Target, the bacterial immunity protein Imm1: MDRYQEIWVEGPNDQSLCALINGEVGWLMYLRHKGDTGFSSRNPDYVGAADAEIDYMLNNGQQDWYPASWALPLTLVNQALDYFRSTGTVPPFITWHDDSGD

Starting binder, a nanobody (VHH): QVQLVETGGGLVQPGGSLRLSCTASGFSFSHFSATWYRQAPGKQRELVAVIRFRSDGANYTDSVRGRFTISRDNTKNMVYLQMNSLKPEDTAVYYCNVGRFRSWGQGTQVTVSS

Backbone model:
Amino acid sequence: MDRYQEIWVEGPNDQSLCALINGEVGWLMYLRHKGDTGFSSRNPDYVGAADAEIDYMLNNGQQDWYPASWALPLTLVNQALDYFRSTGTVPPFITWHDDSGD
Amino acid sequence: QVQLVETGGGLVQPGGSLRLSCTASGFSFSHFSATWYRQAPGKQRELVAVIRFRSDGANYTDSVRGRFTISRDNTKNMVYLQMNSLKPEDTAVYYCNVGRFRSWGQGTQVTVSS
């Protein structure tokens, strides 16, 4: 089983949900359409160091690092993926950050 | 809408230098890693360089290591690629990308004459 995964799920109206997984945690990004700035997950229950980071490996070999406070337990990531697969709508139980901005 | 604009390409002789720039807008730029890719005619788009969102780490594909330098200015929403000791094999359209957005700019053509 690979430590790193990049999963994309497509919705019926051009929306998509991406999960980056590193072992027992993952990070989610929801796009309403192609070119969307989208939304990414945050973990409101995070209790670790403020500057801690988690890496992710994309399928094209790119390595990204993001704050550990953005990563969710894998079980919650899988629940979000399952919800989106069945509904095509944004998982309401995830804390989302609006990635649009200045 | 994620918007990415690449500039700085041109025609250069082997051994020359170019500096590419990427302007990113429409999103929280400073929260994402930034990447340069390139695509030569008839080939797949390939990774060239990546820089962490905090500007404190960079990785390069082997063929450009030591010749190219990626950098970013989060206050200006800019990503740069300094290309030195250019070779004909570096001829390609260069694209920047930020995060995992499913959007590409027009790219900027780099041509190294043989």

The site on Imm1 consists mostly of strands and their neighboring loops. It offers aromatic and hydrophobic side chains (W8, W27, M29, W65, Y66, P67, W70), acids (E10, E53, D99) and polar groups (T37, N60, Q62). The starting nanobody meets it with all three CDR loops and part of its framework. Residues are numbered sequentially along each chain, without an antibody numbering scheme, and substitutions are always in the binder. All structures and binding effects described here are computed, not measured.

## R54F+G57E+G99F

What happens when CDR2 trades an arginine for a ring and two glycines gain side chains? Binder R54 forms a salt bridge with target E53, G57 has no steady contact, and G99 in CDR3 only grazes target Q62 and Y66.

The mutant is a far better predicted binder and becomes the running best. The pose shifts, and F99 settles against target E6, W8, C18, L20, M29 and L58. F54 lies against target E53 and P67, while E57 makes no lasting contact. Covering a largely hydrophobic patch with F99 is the likeliest source of the gain, though no substitution is tested alone.

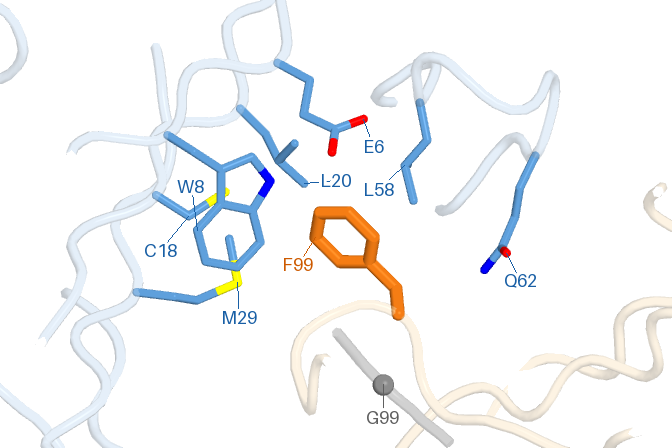
G99F near target W8, C18, L20, M29 and L58, with the old binder laid onto the new pose, the old side chain gray, the new one orange and target residues blue. The close-ups each come from a single predicted structure, whose polar contacts are dashed; the text counts only contacts that most of the models share.

## S103R

Does a long, positive side chain matter at the end of CDR3? Binder S103 just brushes target G35.

The substitution is predicted to be neutral and is not kept. R103 rests against target G35 but forms no salt bridge, which may be why the extra length earns nothing.

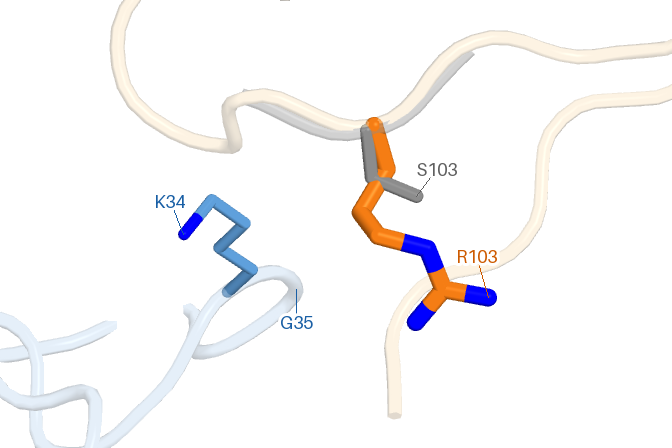
S103R beside target K34 and G35.

## F29L+F54G+R102G

How does the binder fare with a smaller side chain in each CDR? Binder F29 has no steady contact, and F54 packs against target E53 and P67. R102 lies on target W8 and L31, pairs with E10 and hydrogen-bonds to S16.

The combination is expected to hurt badly, and the running best stands. No reliable pose emerges. The glycines remove side chains from separate parts of the interface, a plausible cause, although F29L could also disturb CDR1.

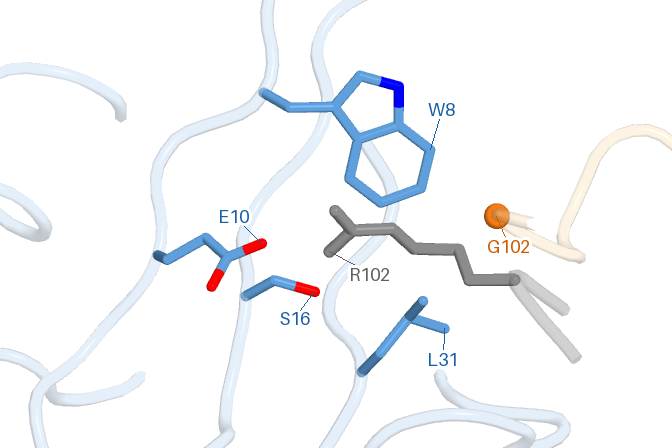
R102G with target W8, E10, S16 and L31.

## S33N+R52W

What do an amide in CDR1 and an indole in CDR2 bring? Binder S33 skims target D64 and Y66, while R52 forms a salt bridge with target E53 and leans on W65.

The pair is computed to be favorable, and both substitutions join the running best. N33 hydrogen-bonds to target D64 and Y66. W52 gives up the salt bridge but packs against target Q63 and W65 and hydrogen-bonds to the Q63 backbone. Both residues appear to grip this strand more closely, so the credit cannot be divided.

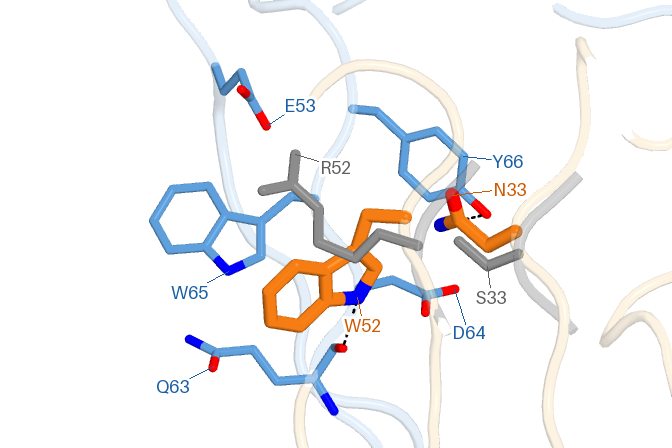
R52W and S33N with target E53, Q63, D64, W65 and Y66.

## G26L+N33S

What if CDR1 gains a leucine and position 33 returns to serine? Binder G26 hardly reaches target T37, whereas N33 hydrogen-bonds to target D64 and Y66 and packs against the latter.

This mutant is a much poorer predicted binder and is set aside. S33 retains only a backbone hydrogen bond with target Y66. L26 makes a backbone hydrogen bond with target G101, and binder F101 loses its own with target G35. Serine is probably too short to replace asparagine, but the leucine may share the blame.

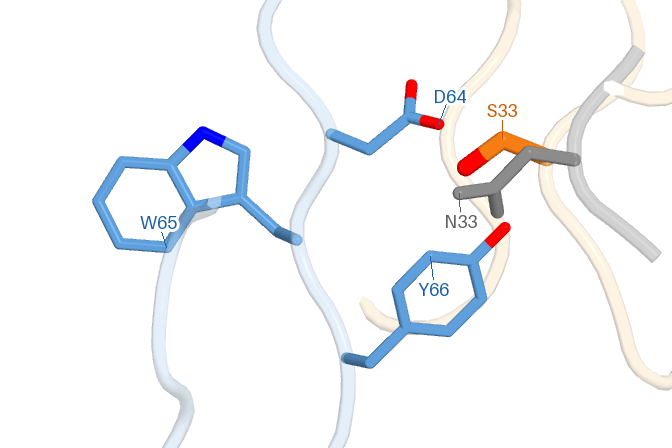
N33S with target D64, W65 and Y66.

## F54Y+R100I+R102H

What follows from replacing both CDR3 arginines and adding a hydroxyl in CDR2? Binder F54 touches target D51, E53 and P67. R100 packs against target M29 and L31, hydrogen-bonds to the T37 backbone and pairs with D99. R102 lies on target W8 and pairs with E10.

The set is predicted to be strongly deleterious and is dropped. The complex cannot be placed with confidence. Losing salt bridges to an acidic surface is a reasonable explanation, though the tyrosine may contribute.

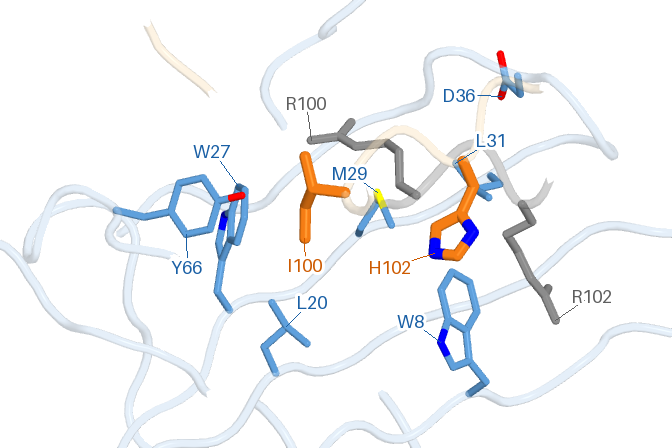
R100I and R102H with target W8, L20, W27, M29 and L31.

## F53A+R102L

How do aliphatic side chains serve in place of a ring and a charge? Binder F53 packs against target Y66 and W70, and R102 contacts target W8 and E10.

Together the substitutions are expected to hurt severely, so neither is kept. There is no trustworthy pose to inspect. Alanine presumably falls short of the aromatic patch, and leucine cannot form a salt bridge; either loss could be responsible.

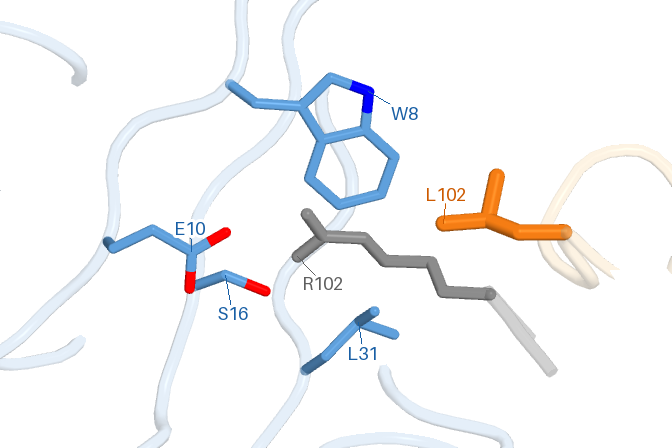
R102L with target W8, E10, S16 and L31.

## R102K

Are the two basic side chains interchangeable here? Binder R102 rests on target W8 and forms a salt bridge with E10.

Lysine is computed to be unfavorable, and arginine stays. K102 keeps both contacts, so the partners alone do not explain the loss. Arginine's flat guanidinium group may sit better on an indole and engage a carboxylate more fully than lysine's amine does.

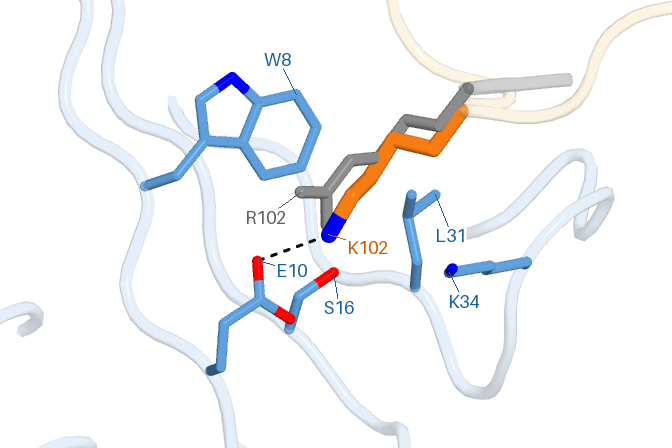
R102K with target W8, E10, S16, L31 and K34.

## A34V

What does a slightly larger side chain do at this CDR1 position? Binder A34 makes no steady contact with the target.

Valine is predicted to be beneficial and enters the running best. V34 does not engage the target either, but its neighbor N33 swaps its hydrogen bond to target D64 for packing and gains one to the W65 backbone. Binder F53 also reaches target P67. The effect is probably indirect, perhaps through firmer support for the loop.

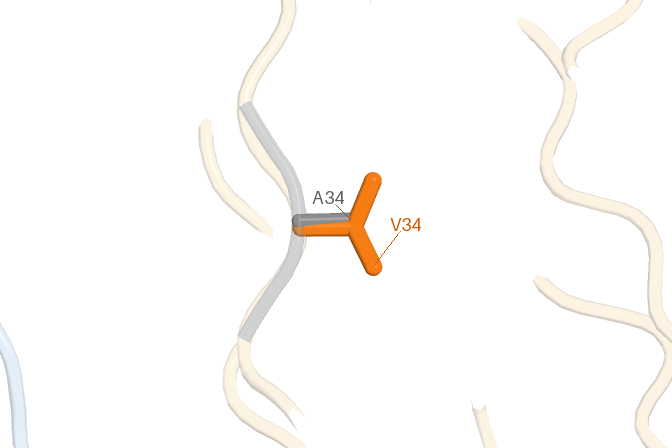
A34V, with no target residue close enough to be drawn.

## W52F+F54Y

Can the CDR2 rings be exchanged for close relatives? Binder W52 packs along target Q63, D64 and W65 and hydrogen-bonds to the Q63 backbone. F54 touches target D51, E53 and P67.

The result is a far poorer predicted binder, leaving the running best unchanged. F52 keeps only target W65, and Y54 only E53. Binder N33 loses some of its hold on the strand too. Phenylalanine lacks the indole's breadth and its NH donor, which may account for part of the loss, and the hydroxyl at 54 may fit poorly.

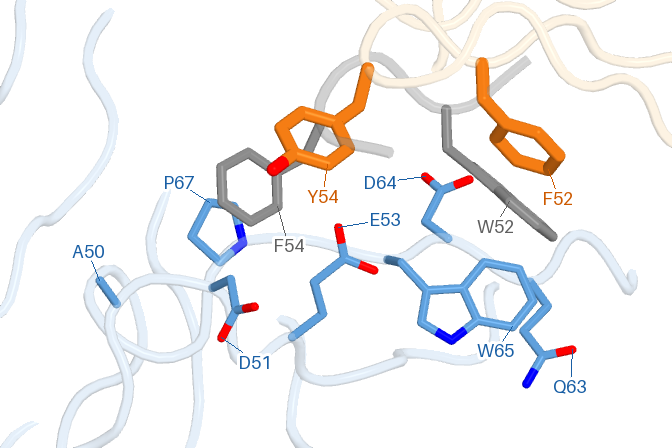
F54Y and W52F with target D51, E53, Q63, D64, W65 and P67.

## N33D

How does an acid compare with an amide of the same shape? Binder N33 packs against target D64 and Y66 and hydrogen-bonds to Y66 and the W65 backbone.

This single substitution is computed to be highly unfavorable and is discarded. D33 keeps the bond to target Y66, loses the one to W65 and puts a negative charge next to D64. Repulsion and the loss of the amide donor are the likely reasons.

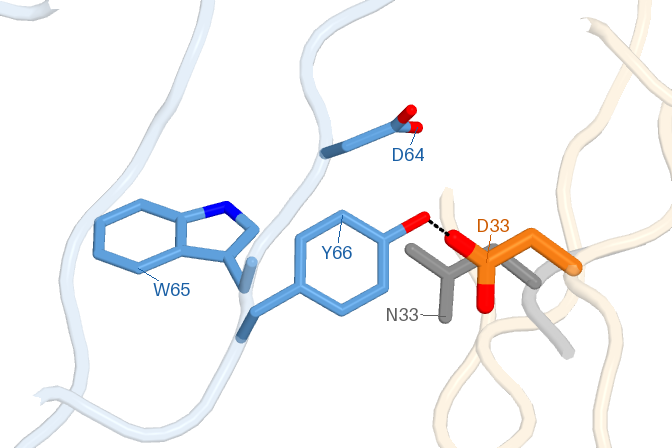
N33D with target D64, W65 and Y66.

## F99H+F101Y

What do more polar rings do in CDR3? Binder F99 covers the target patch around L20 and M29. F101 packs against target D36 and T37 and shares a backbone hydrogen bond with G35.

The pair is expected to make little difference and is not carried forward. H99 hydrogen-bonds to target E6 and still packs against L20, M29 and L58, though no longer W8 or C18. Y101 has no steady contact. New hydrogen bonds, including one from binder G26 to target T37, may offset the lost packing.

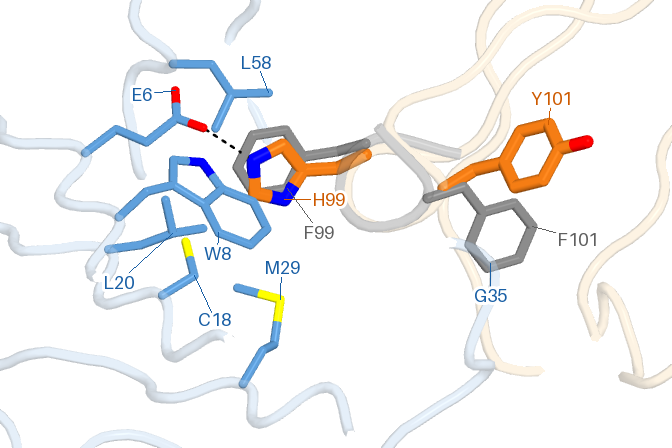
F99H and F101Y with target E6, W8, C18, L20, M29, G35 and L58.

## W52R+R102F

What if CDR2 regains an arginine while CDR3 exchanges one for a ring? Binder W52 lies along target Q63 to W65, and R102 contacts target W8 and E10.

The mutant is predicted to be deleterious, and the running best holds. R52 restores the salt bridge with target E53 and touches W65 but leaves Q63 and D64. F102 packs against target W8 and K34, with no pairing to E10. The regained bridge apparently cannot repay these losses, though their shares are unknown.

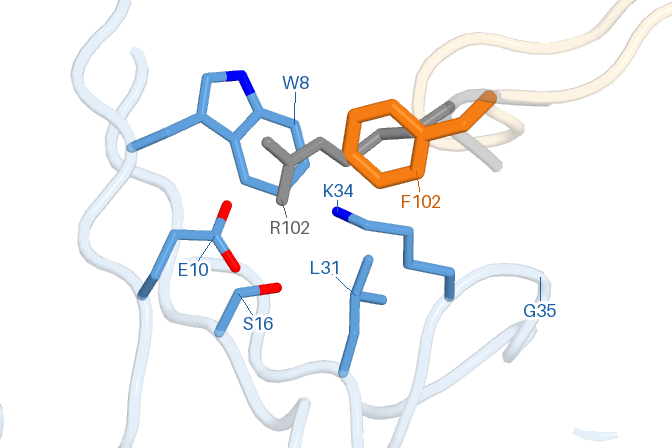
R102F with target W8, E10, S16, L31, K34 and G35.

## S103D

Does a negative charge matter at the end of CDR3? In the running best, binder S103 has no steady target contact.

Aspartate is computed to be neutral, and serine remains. D103 only grazes target G35. With arginine also making no real difference, this position seems too peripheral for charge to count.

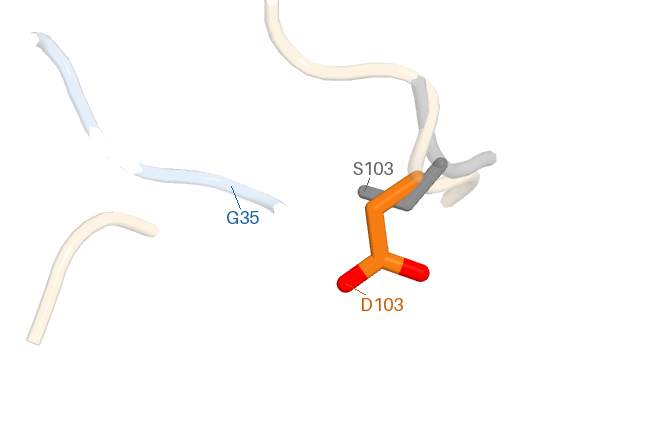
S103D beside target G35.

## F53W+F101E

How do a larger ring in CDR2 and an acid in CDR3 fare? Binder F53 sits against target Y66, P67 and W70, while F101 contacts target G35, D36 and T37.

The combination is expected to hurt greatly and is rejected. It yields no dependable pose. Tryptophan may be too bulky for its niche, or glutamate may be repelled by target D36.

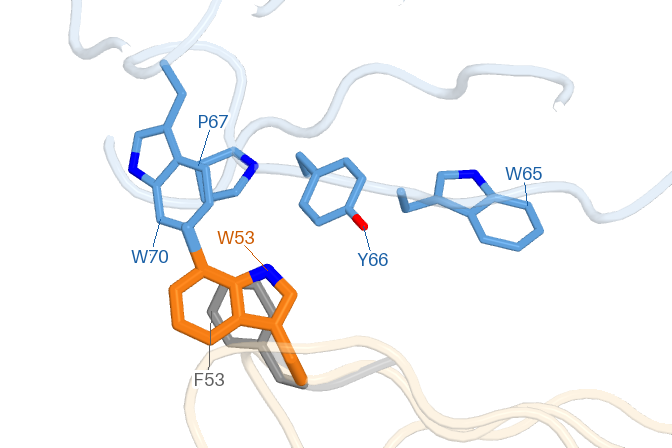
F53W with target W65, Y66, P67 and W70.

## G26R

What does arginine do at the start of CDR1? Binder G26 makes only glancing contact with target T37.

Predicted binding is essentially unchanged, so glycine stays. R26 merely brushes target G101 and finds no acidic partner, which suggests that it adds little to the interface.

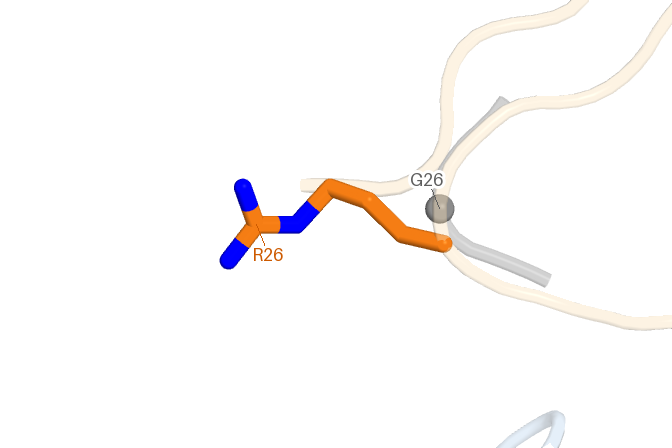
G26R, with no target residue near enough to be shown.

## S28E+F53Y

What comes of an acid in CDR1 and a hydroxyl on the ring at 53? Binder S28 skims target D102, and F53 packs against target Y66, P67 and W70.

This mutant is a much poorer predicted binder and is not adopted. E28 touches target D99 and G101, bringing like charges together, while Y53 keeps only target W70. Repulsion and reduced ring packing could both contribute.

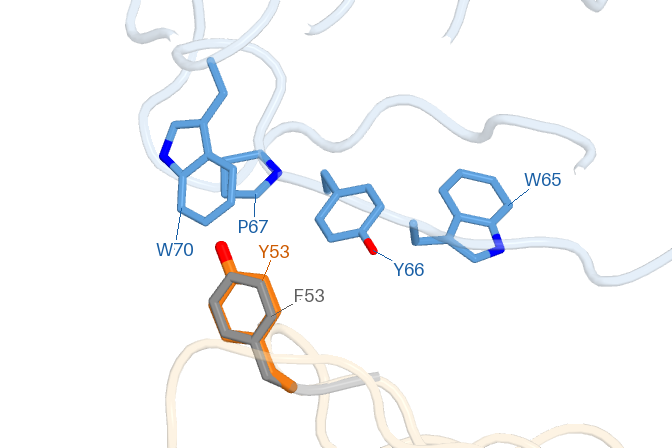
F53Y with target W65, Y66, P67 and W70.

## The best design

The overall best carries S33N+A34V+R52W+R54F+G57E+G99F. It is a far better predicted binder than the starting nanobody, and its interface is modelled with confidence.

Its sequence: QVQLVETGGGLVQPGGSLRLSCTASGFSFSHFNVTWYRQAPGKQRELVAVIWFFSDEANYTDSVRGRFTISRDNTKNMVYLQMNSLKPEDTAVYYCNVFRFRSWGQGTQVTVSS

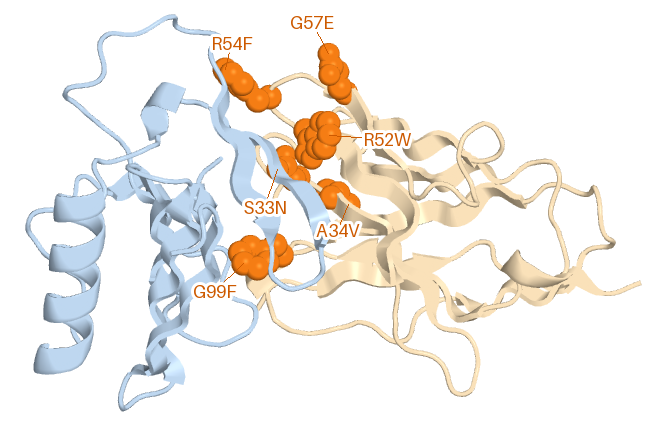
The whole final complex, with the target pale blue, the binder pale orange and side chains that differ from the start as orange spheres.

## What Imm1 wants from a binder

In CDR3, the predictions favor a ring at 99 over the target patch of W8, C18, L20, M29 and L58. Phenylalanine covers it broadly, and histidine is tolerated alongside F101Y. They favor arginine at 102, against target W8 and E10, where even lysine falls short. Binder R100, paired with target D99, looks worth keeping, although it is never changed alone.

Along target Q63 to W70, the predictions favor a neutral amide at binder position 33, tryptophan at 52 and phenylalanine at 53 and 54, with the evidence for these rings coming from combined substitutions. Valine at 34 is expected to help without direct contact. Framework residues round out the interface: binder V2 meets target G35 and T37, and binder Y37 hydrogen-bonds to target N60 and Q62.

The predictions argue against an acid at 33 beside target D64 and, less certainly, against acids at 28 and 101 or other side chains in place of the CDR2 rings. Adding charge at the peripheral positions 26 and 103 brings no computed gain.